Nanobody mutants against a Sphingobacteriaceae response regulatory domain

A loop phenylalanine stands out at this site, where the starting nanobody both packs against it and hydrogen-bonds to its backbone. It belongs to the target, a response regulatory domain-containing protein from Sphingobacteriaceae. All structures and binding calls here are computed, and none has been checked by experiment.

Target sequence: MAKRVLIVDDNELMIEVMTYILLGNGYEVAALSRIHEIFKIIKACRPDLVILDIADKSMDGRELCRLIKLNRATKNLRVIVCSENEEMEPLTSQKGAPDDVLHKPFGMNSLIRKVELQLAA

Starting nanobody (VHH): QLQLVESGGGLVQAGGSLRLSCTASGRPDSMGWFRQGPGKEREFVARIIVGSGATYYADSVKGRFTISRDNAKNTLYLQMNSLKSEDTAVYYCAAVTIDDSPDDLVYLSWGKGTRVTVSS

Computed backbone of the complex, before any changes:
Amino acid sequence: MAKRVLIVDDNELMIEVMTYILLGNGYEVAALSRIHEIFKIIKACRPDLVILDIADKSMDGRELCRLIKLNRATKNLRVIVCSENEEMEPLTSQKGAPDDVLHKPFGMNSLIRKVELQLAA
Amino acid sequence: QLQLVESGGGLVQAGGSLRLSCTASGRPDSMGWFRQGPGKEREFVARIIVGSGATYYADSVKGRFTISRDNAKNTLYLQMNSLKSEDTAVYYCAAVTIDDSPDDLVYLSWGKGTRVTVSS
């Protein structure tokens, strides 16, 4: 059964590109552009992995990851956070840290490898 | 680095029309329009996949706005009809490019924006 990846990104163009890459590599893909519905969508589609690419000042993708990891219903969900910032070390040592970080601009192969690693774990 | 230059913004009465243009310095894989109204977060308007021509619109603009592209000119258009006061915003052109490097890097590029004001 194919693994399902949920893409959460406030940029519809990035959603299209990531969807293209992941579908071409055998994953099922769901997407969400409005973060206020993320827990509803996680419950409905039951993804195996979430990719958070949030540039909106109203919500930091790292804080959203923390909410996912501290919520009993979603704490075991694997989360990759996209970031233009290489200073993710303090966040990875904190409670609620993401399982991996994808630095932008990212390579297609880097995205695929990180997703494979999280889904193999 | 892809350069994007918007034009065509201005003042228009409610119910009127405007056509925005965005000229790209190269050929991206997809292009789109976003907008930021006063006191609001930037929001998606419409996008087009350059290769296939497939389009997609935000619900708030469906039936009123048409996105299109002239591939020979590397120019993206947004035809805005039946304009409403809530369409007042700075409109930004955006593009995604997958470069031809060994890593196939994915880049997101933005224009500086063009202002649209819809008066009632």
């Amino acid at each position: 059964m194919a693994k399902r990846v949920l893409i959460v990104d406030d940029n519809e163009l990035m959603i299209e590109v990531m969807t293209y890459i992941l579908l071409g590599n055998g994953y099922e893909v769901a997407a969400l552009s409005r973060i206020h519905e993320i827990f509803k969508i996680i419950k409905a589609c039951r993804p195996d992995l979430v990719i958070l690419d949030i540039a909106d000042k109203s919500m930091d993708g790292r804080e959203l990851c923390r909410l996912i990891k501290l919520n009993r219903a979603t704490k075991n969900l694997r989360v990759i956070v996209c970031s233009e910032n290489e200073e993710m070390e303090p966040l990875t040592s904190q409670k609620g840290a993401p399982d991996d970080v994808l630095h932008k601009p990212f390579g297609m192969n880097s995205l695929i490898r990180k997703v494979e690693l999280q889904l193999a774990a | 680095q892809l350069q994007l230059v918007e034009s065509g913004g201005g003042l228009v009465q409610a119910g009127g029309s405007l056509r925005l243009s965005c000229t790209a310095s190269g050929r991206p894989d997809s292009m789109g329009w976003f907008r930021q109204g006063p006191g609001k977060e930037r929001e998606f308007v419409a996008r087009i996949i350059v290769g296939s021509g497939a389009t997609y619109y935000a619900d708030s603009v469906k039936g009123r706005f048409t996105i299109s592209r002239d591939n020979a000119k590397n120019t993206l258009y947004l035809q805005m009809n039946s304009l409403k006061s809530e369409d007042t915003a700075v409109y930004y052109c955006a593009a995604v490019t997958i470069d031809d490097s060994p890593d196939d890097l994915v880049y997101l590029s933005w224009g500086k924006g063009t202002r649209v004001t819809v008066s009632s």

Numbering is sequential along each chain, with no antibody scheme. At the start, binder residues 103 to 107 follow the target's P105 to M108 stretch, with binder V106 hydrogen-bonded to that phenylalanine, F106. Binder F34, F44, R47, I49 and V96 cover a helical face formed by target E12, L13, E16 and V17, and R47 makes a salt bridge with E16. Each mutant is built on, and compared with, the best design so far, called the template.

1. In silico, the D103P mutant's affinity declines relative to the template. Binder D103 makes a backbone hydrogen bond with target M108, and with proline the complex cannot be modelled confidently. Proline lacks an amide hydrogen and restricts the main chain, either of which could upset this pairing. D103 stays.

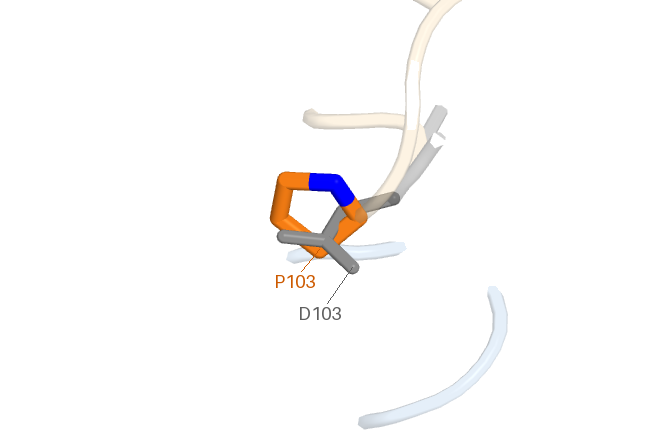
Close-up of D103P, with the old side chain gray and the new one orange; target residues, blue in close-ups, are too distant to be drawn here. Each close-up shows one of several predicted models, with close polar atoms joined by dashes; the text goes by what most predictions agree on, which may be fewer bonds.

2. V106E on the target: probable impairment of predicted binding. Besides its backbone bond, binder V106 packs against target V17 and F106. The mutant has no reliable placement, plausibly because a carboxylate is costly to bury among nonpolar side chains. The template keeps valine.

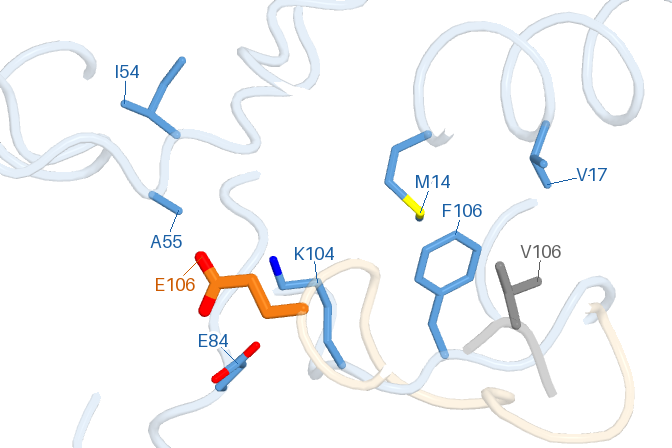
V106E laid onto the template's pose, with target residues including M14, V17 and F106.

3. Mutant: D104V; predicted classification: affinity-reducing. Binder D104 rests against target M108 and hydrogen-bonds to it, backbone to backbone. Valine leaves the binding mode uncertain. Its branching next to the main chain may disfavor the local loop shape, and the mutation is dropped.

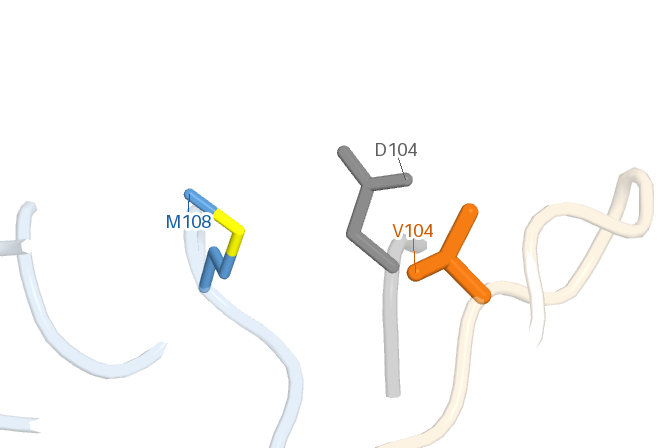
D104V laid onto the template's pose, beside target M108.

4. A95L — computed call: worse. Binder A95 only grazes target L13, and the mutant yields no trustworthy complex, so contacts explain little. Leucine may be too large for this spot at the base of the binder's long binding loop. Alanine stays.

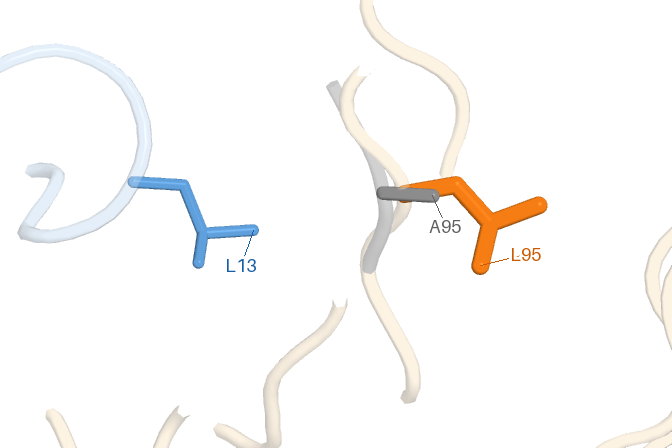
A95L overlaid on the template's pose, with target L13.

5. The A94V mutant's modelled affinity falls below the template's. Binder A94 also has only marginal contact with target L13, and the valine version does not dock convincingly. Crowding within the nanobody is a possible cause, though the contacts do not show it. The starting design remains the template.

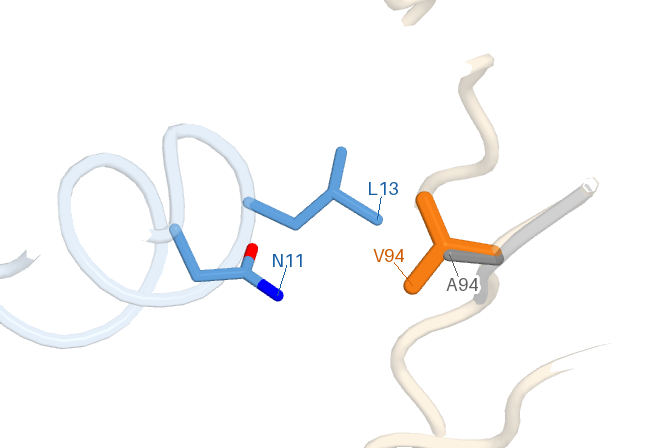
A94V overlaid on the template's pose, with target N11 and L13.

6. D29F on the target: a large predicted improvement. Binder D29 has no steady partner, whereas F29 packs against target V17 and Y20. Binder I98 also gains contact with V17. The likely benefit is that an aromatic ring covers a nonpolar patch of helix that a short, charged side chain cannot use. This mutant becomes the template.

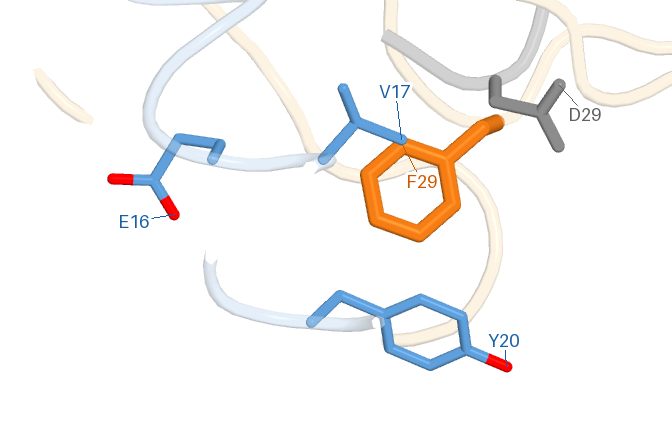
D29F with target E16, V17 and Y20.

7. Mutant: I98L with D103L; predicted classification: affinity-reducing. Binder L98 keeps isoleucine's contacts with target V17 and M108 and adds Y20 and I21, while binder D104 gains a hydrogen bond to target N109. However, binder L103 loses the backbone bond to target M108 and merely brushes G107. Binder L105 comes off target F106, and binder E41 sits near the like-charged target D56. A loosened loop pairing may outweigh the added packing, but neither mutation is tested alone. Both are dropped.

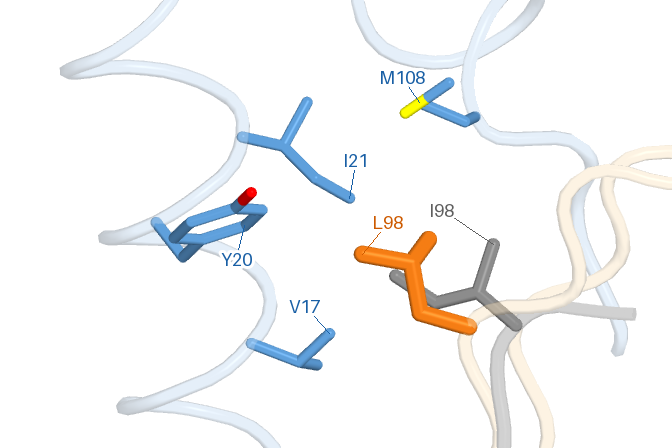
I98L with target V17, Y20, I21 and M108.

8. M31R with L105N — computed call: no real difference. Binder position 31 hardly reaches target L13 as either residue. Binder N105 trades leucine's packing on target F106 for glancing contact with F106 and G107. Unless the effects cancel, neither original side chain appears essential. The template is unchanged.

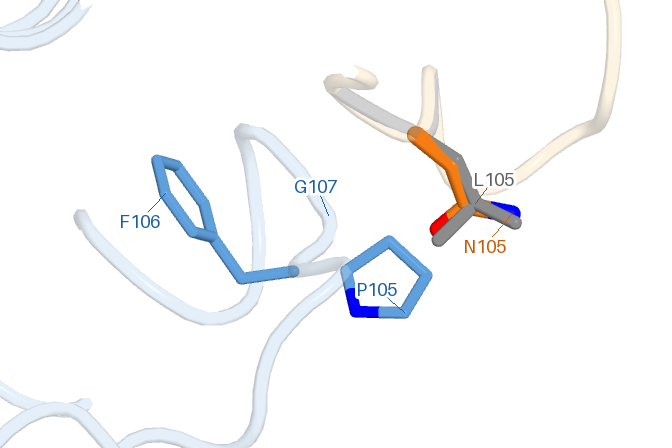
L105N with target P105, F106 and G107.

9. In silico, the mutant combining I98P and L105G loses a great deal of affinity. In the template, binder I98 lies against target V17 and M108, and binder L105 against target F106. The mutant finds no dependable pose. Proline may distort the loop while glycine slackens it, but their shares cannot be separated. Neither is kept.

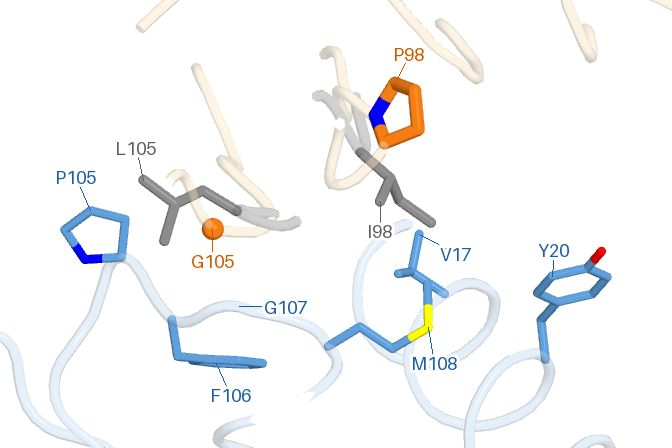
L105G and I98P with target V17, Y20 and P105 to M108.

10. V96Y with Y107N on the target: a severe predicted impairment. Binder V96 sits on target L13 and V17, and binder Y107 on target P105. With both replaced, the model cannot place the nanobody with confidence. Tyrosine may overfill the space against the helix, asparagine may give up useful ring packing on proline, or both. The template stands.

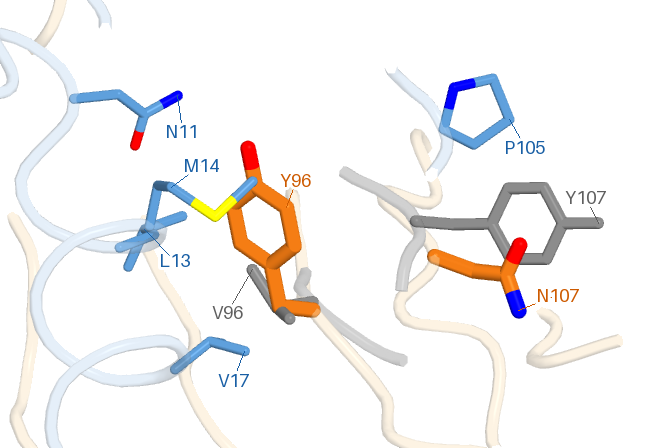
V96Y and Y107N with target N11, L13, M14, V17 and P105.

11. Mutant: L108W; predicted classification: strongly affinity-reducing. In the template, binder L108 packs against target M14. Tryptophan meets the polar target N11 instead, while binder V96 and V106 pick up M14. These new contacts do not rescue the mutant, which suggests that the bulky ring fits poorly in leucine's place. L108 stays.

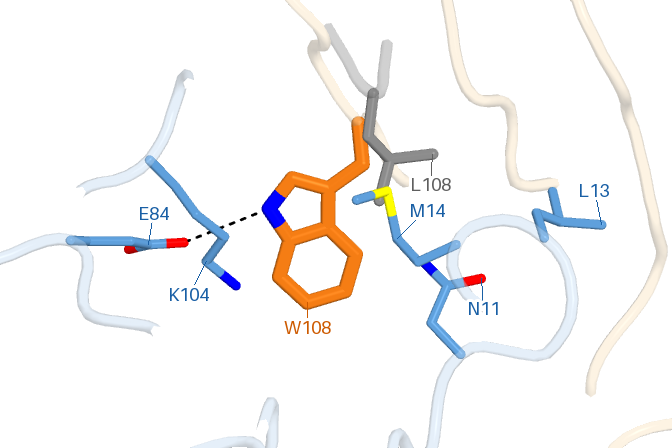
L108W with target N11, L13, M14, E84 and K104.

12. F29M — computed call: far worse. Binder M29 still reaches target Y20 but not V17, and binder I98 and V106 lose V17 as well. Binder E41 again approaches target D56. Hydrophobicity alone seems insufficient here: the flat, rigid ring may help seat the whole cluster around V17. F29 is retained.

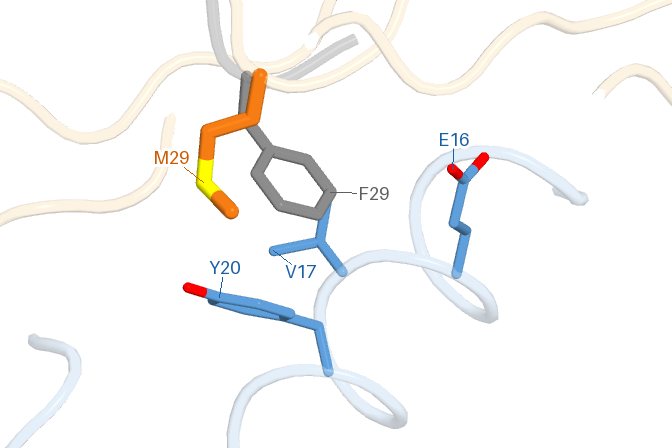
F29M with target E16, V17 and Y20.

13. The V106W mutant's modelled affinity drops far below the template's. Valine's packing on target V17 and F106, and its backbone bond to F106, give way to an uncertain pose. Since glutamate also fares poorly here, the position probably needs a side chain that is both nonpolar and compact. Valine stays.

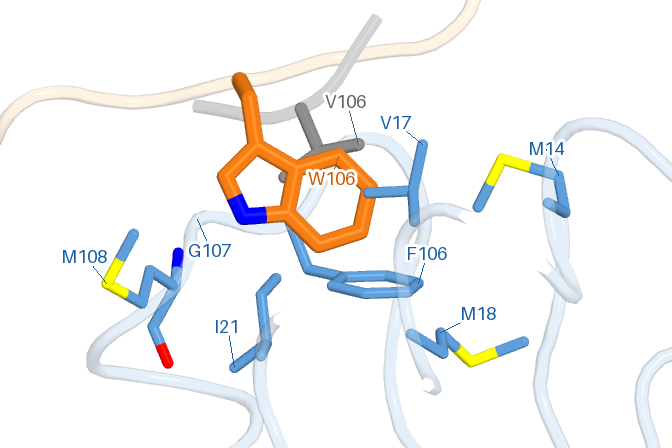
V106W with target residues including M14, V17, M18, I21 and F106.

14. S30V on the target: probable improvement in predicted binding. Binder S30 only skims target L13, while V30 packs against it, and binder V96 gains target M14. In exchange, binder L105, Y107 and L108 lose their packing on target F106, P105 and M14 respectively, and binder E41 lies near target D56. Better nonpolar cover for L13 apparently outweighs these costs. S30V joins the template.

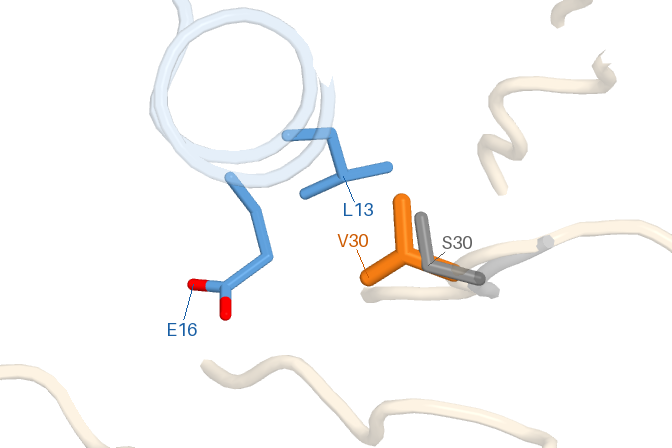
S30V with target L13 and E16.

15. Mutant: D104G with L105V; predicted classification: affinity-enhancing. Binder G104 gives up packing on target M108 but keeps the backbone bond. Binder V105 settles onto target P105, which leucine only brushes. Nearby, binder P102 and D103 gain hydrogen bonds from their backbones to target N109, and binder Y107 regains target P105. Glycine may allow a loop shape that valine at 104 resists, although the gain could come from either mutation. Both enter the template.

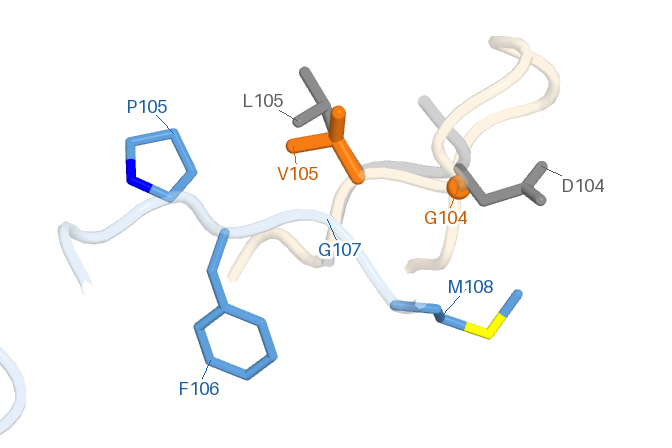
D104G and L105V with target P105, F106, G107 and M108.

16. G32L with I49F — computed call: far worse. Binder G32 is just within reach of target L13, and binder I49 lies against target E16. No credible complex emerges for the mutant. Both mutations add bulk near the helix, so crowding by either is plausible. Neither is carried forward.

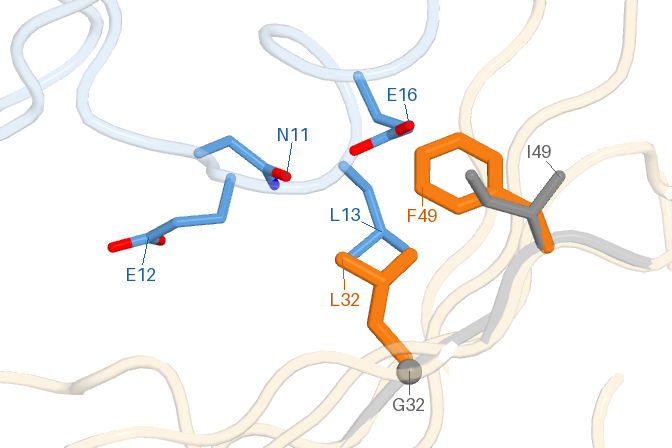
G32L and I49F laid onto the template's pose, with target N11, E12, L13 and E16.

The best design overall is mutant 15, carrying D29F, S30V, D104G and L105V. Its modelled interface is confident, and it is predicted to bind far better than the start.

Final sequence: QLQLVESGGGLVQAGGSLRLSCTASGRPFVMGWFRQGPGKEREFVARIIVGSGATYYADSVKGRFTISRDNAKNTLYLQMNSLKSEDTAVYYCAAVTIDDSPDGVVYLSWGKGTRVTVSS

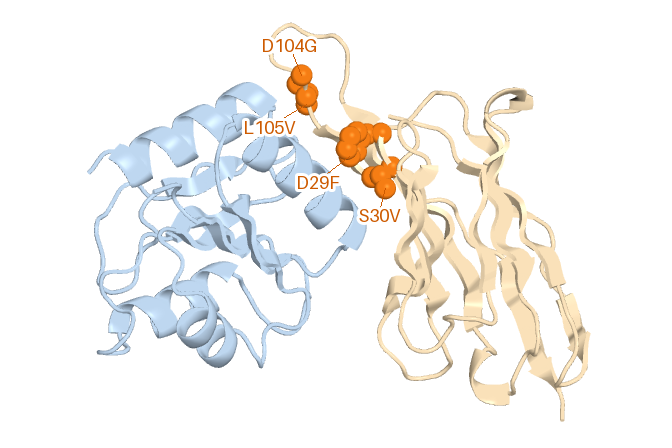
The final complex, with the target pale blue, the binder pale orange and side chains that differ from the start as orange spheres.

On the target's helix, the predictions favor close-fitting nonpolar cover for L13, M14, V17 and Y20. The clearest preference is phenylalanine at binder position 29, spanning target V17 and Y20, followed by valine at 30 against target L13. Binder V96, I98, V106 and L108 complete the patch with modest aliphatic side chains, and binder R47 offers a positive charge to target E16.

Along target P105 to N109, the predictions favor backbone hydrogen bonds from binder positions 102 to 104 and 106. Glycine at binder 104 together with valine at 105 suits this pairing, with binder Y107 resting on target P105.

The predictions disfavor charge or a large ring at binder 106, tryptophan at 108, methionine at 29, proline at 103, valine at 104 and added bulk at 94 or 95. Larger residues at 32, 49 and 96 and proline at 98 are also suspect, though they appear only in double mutants. Extra packing does not seem worth pursuing at the expense of the backbone pairing.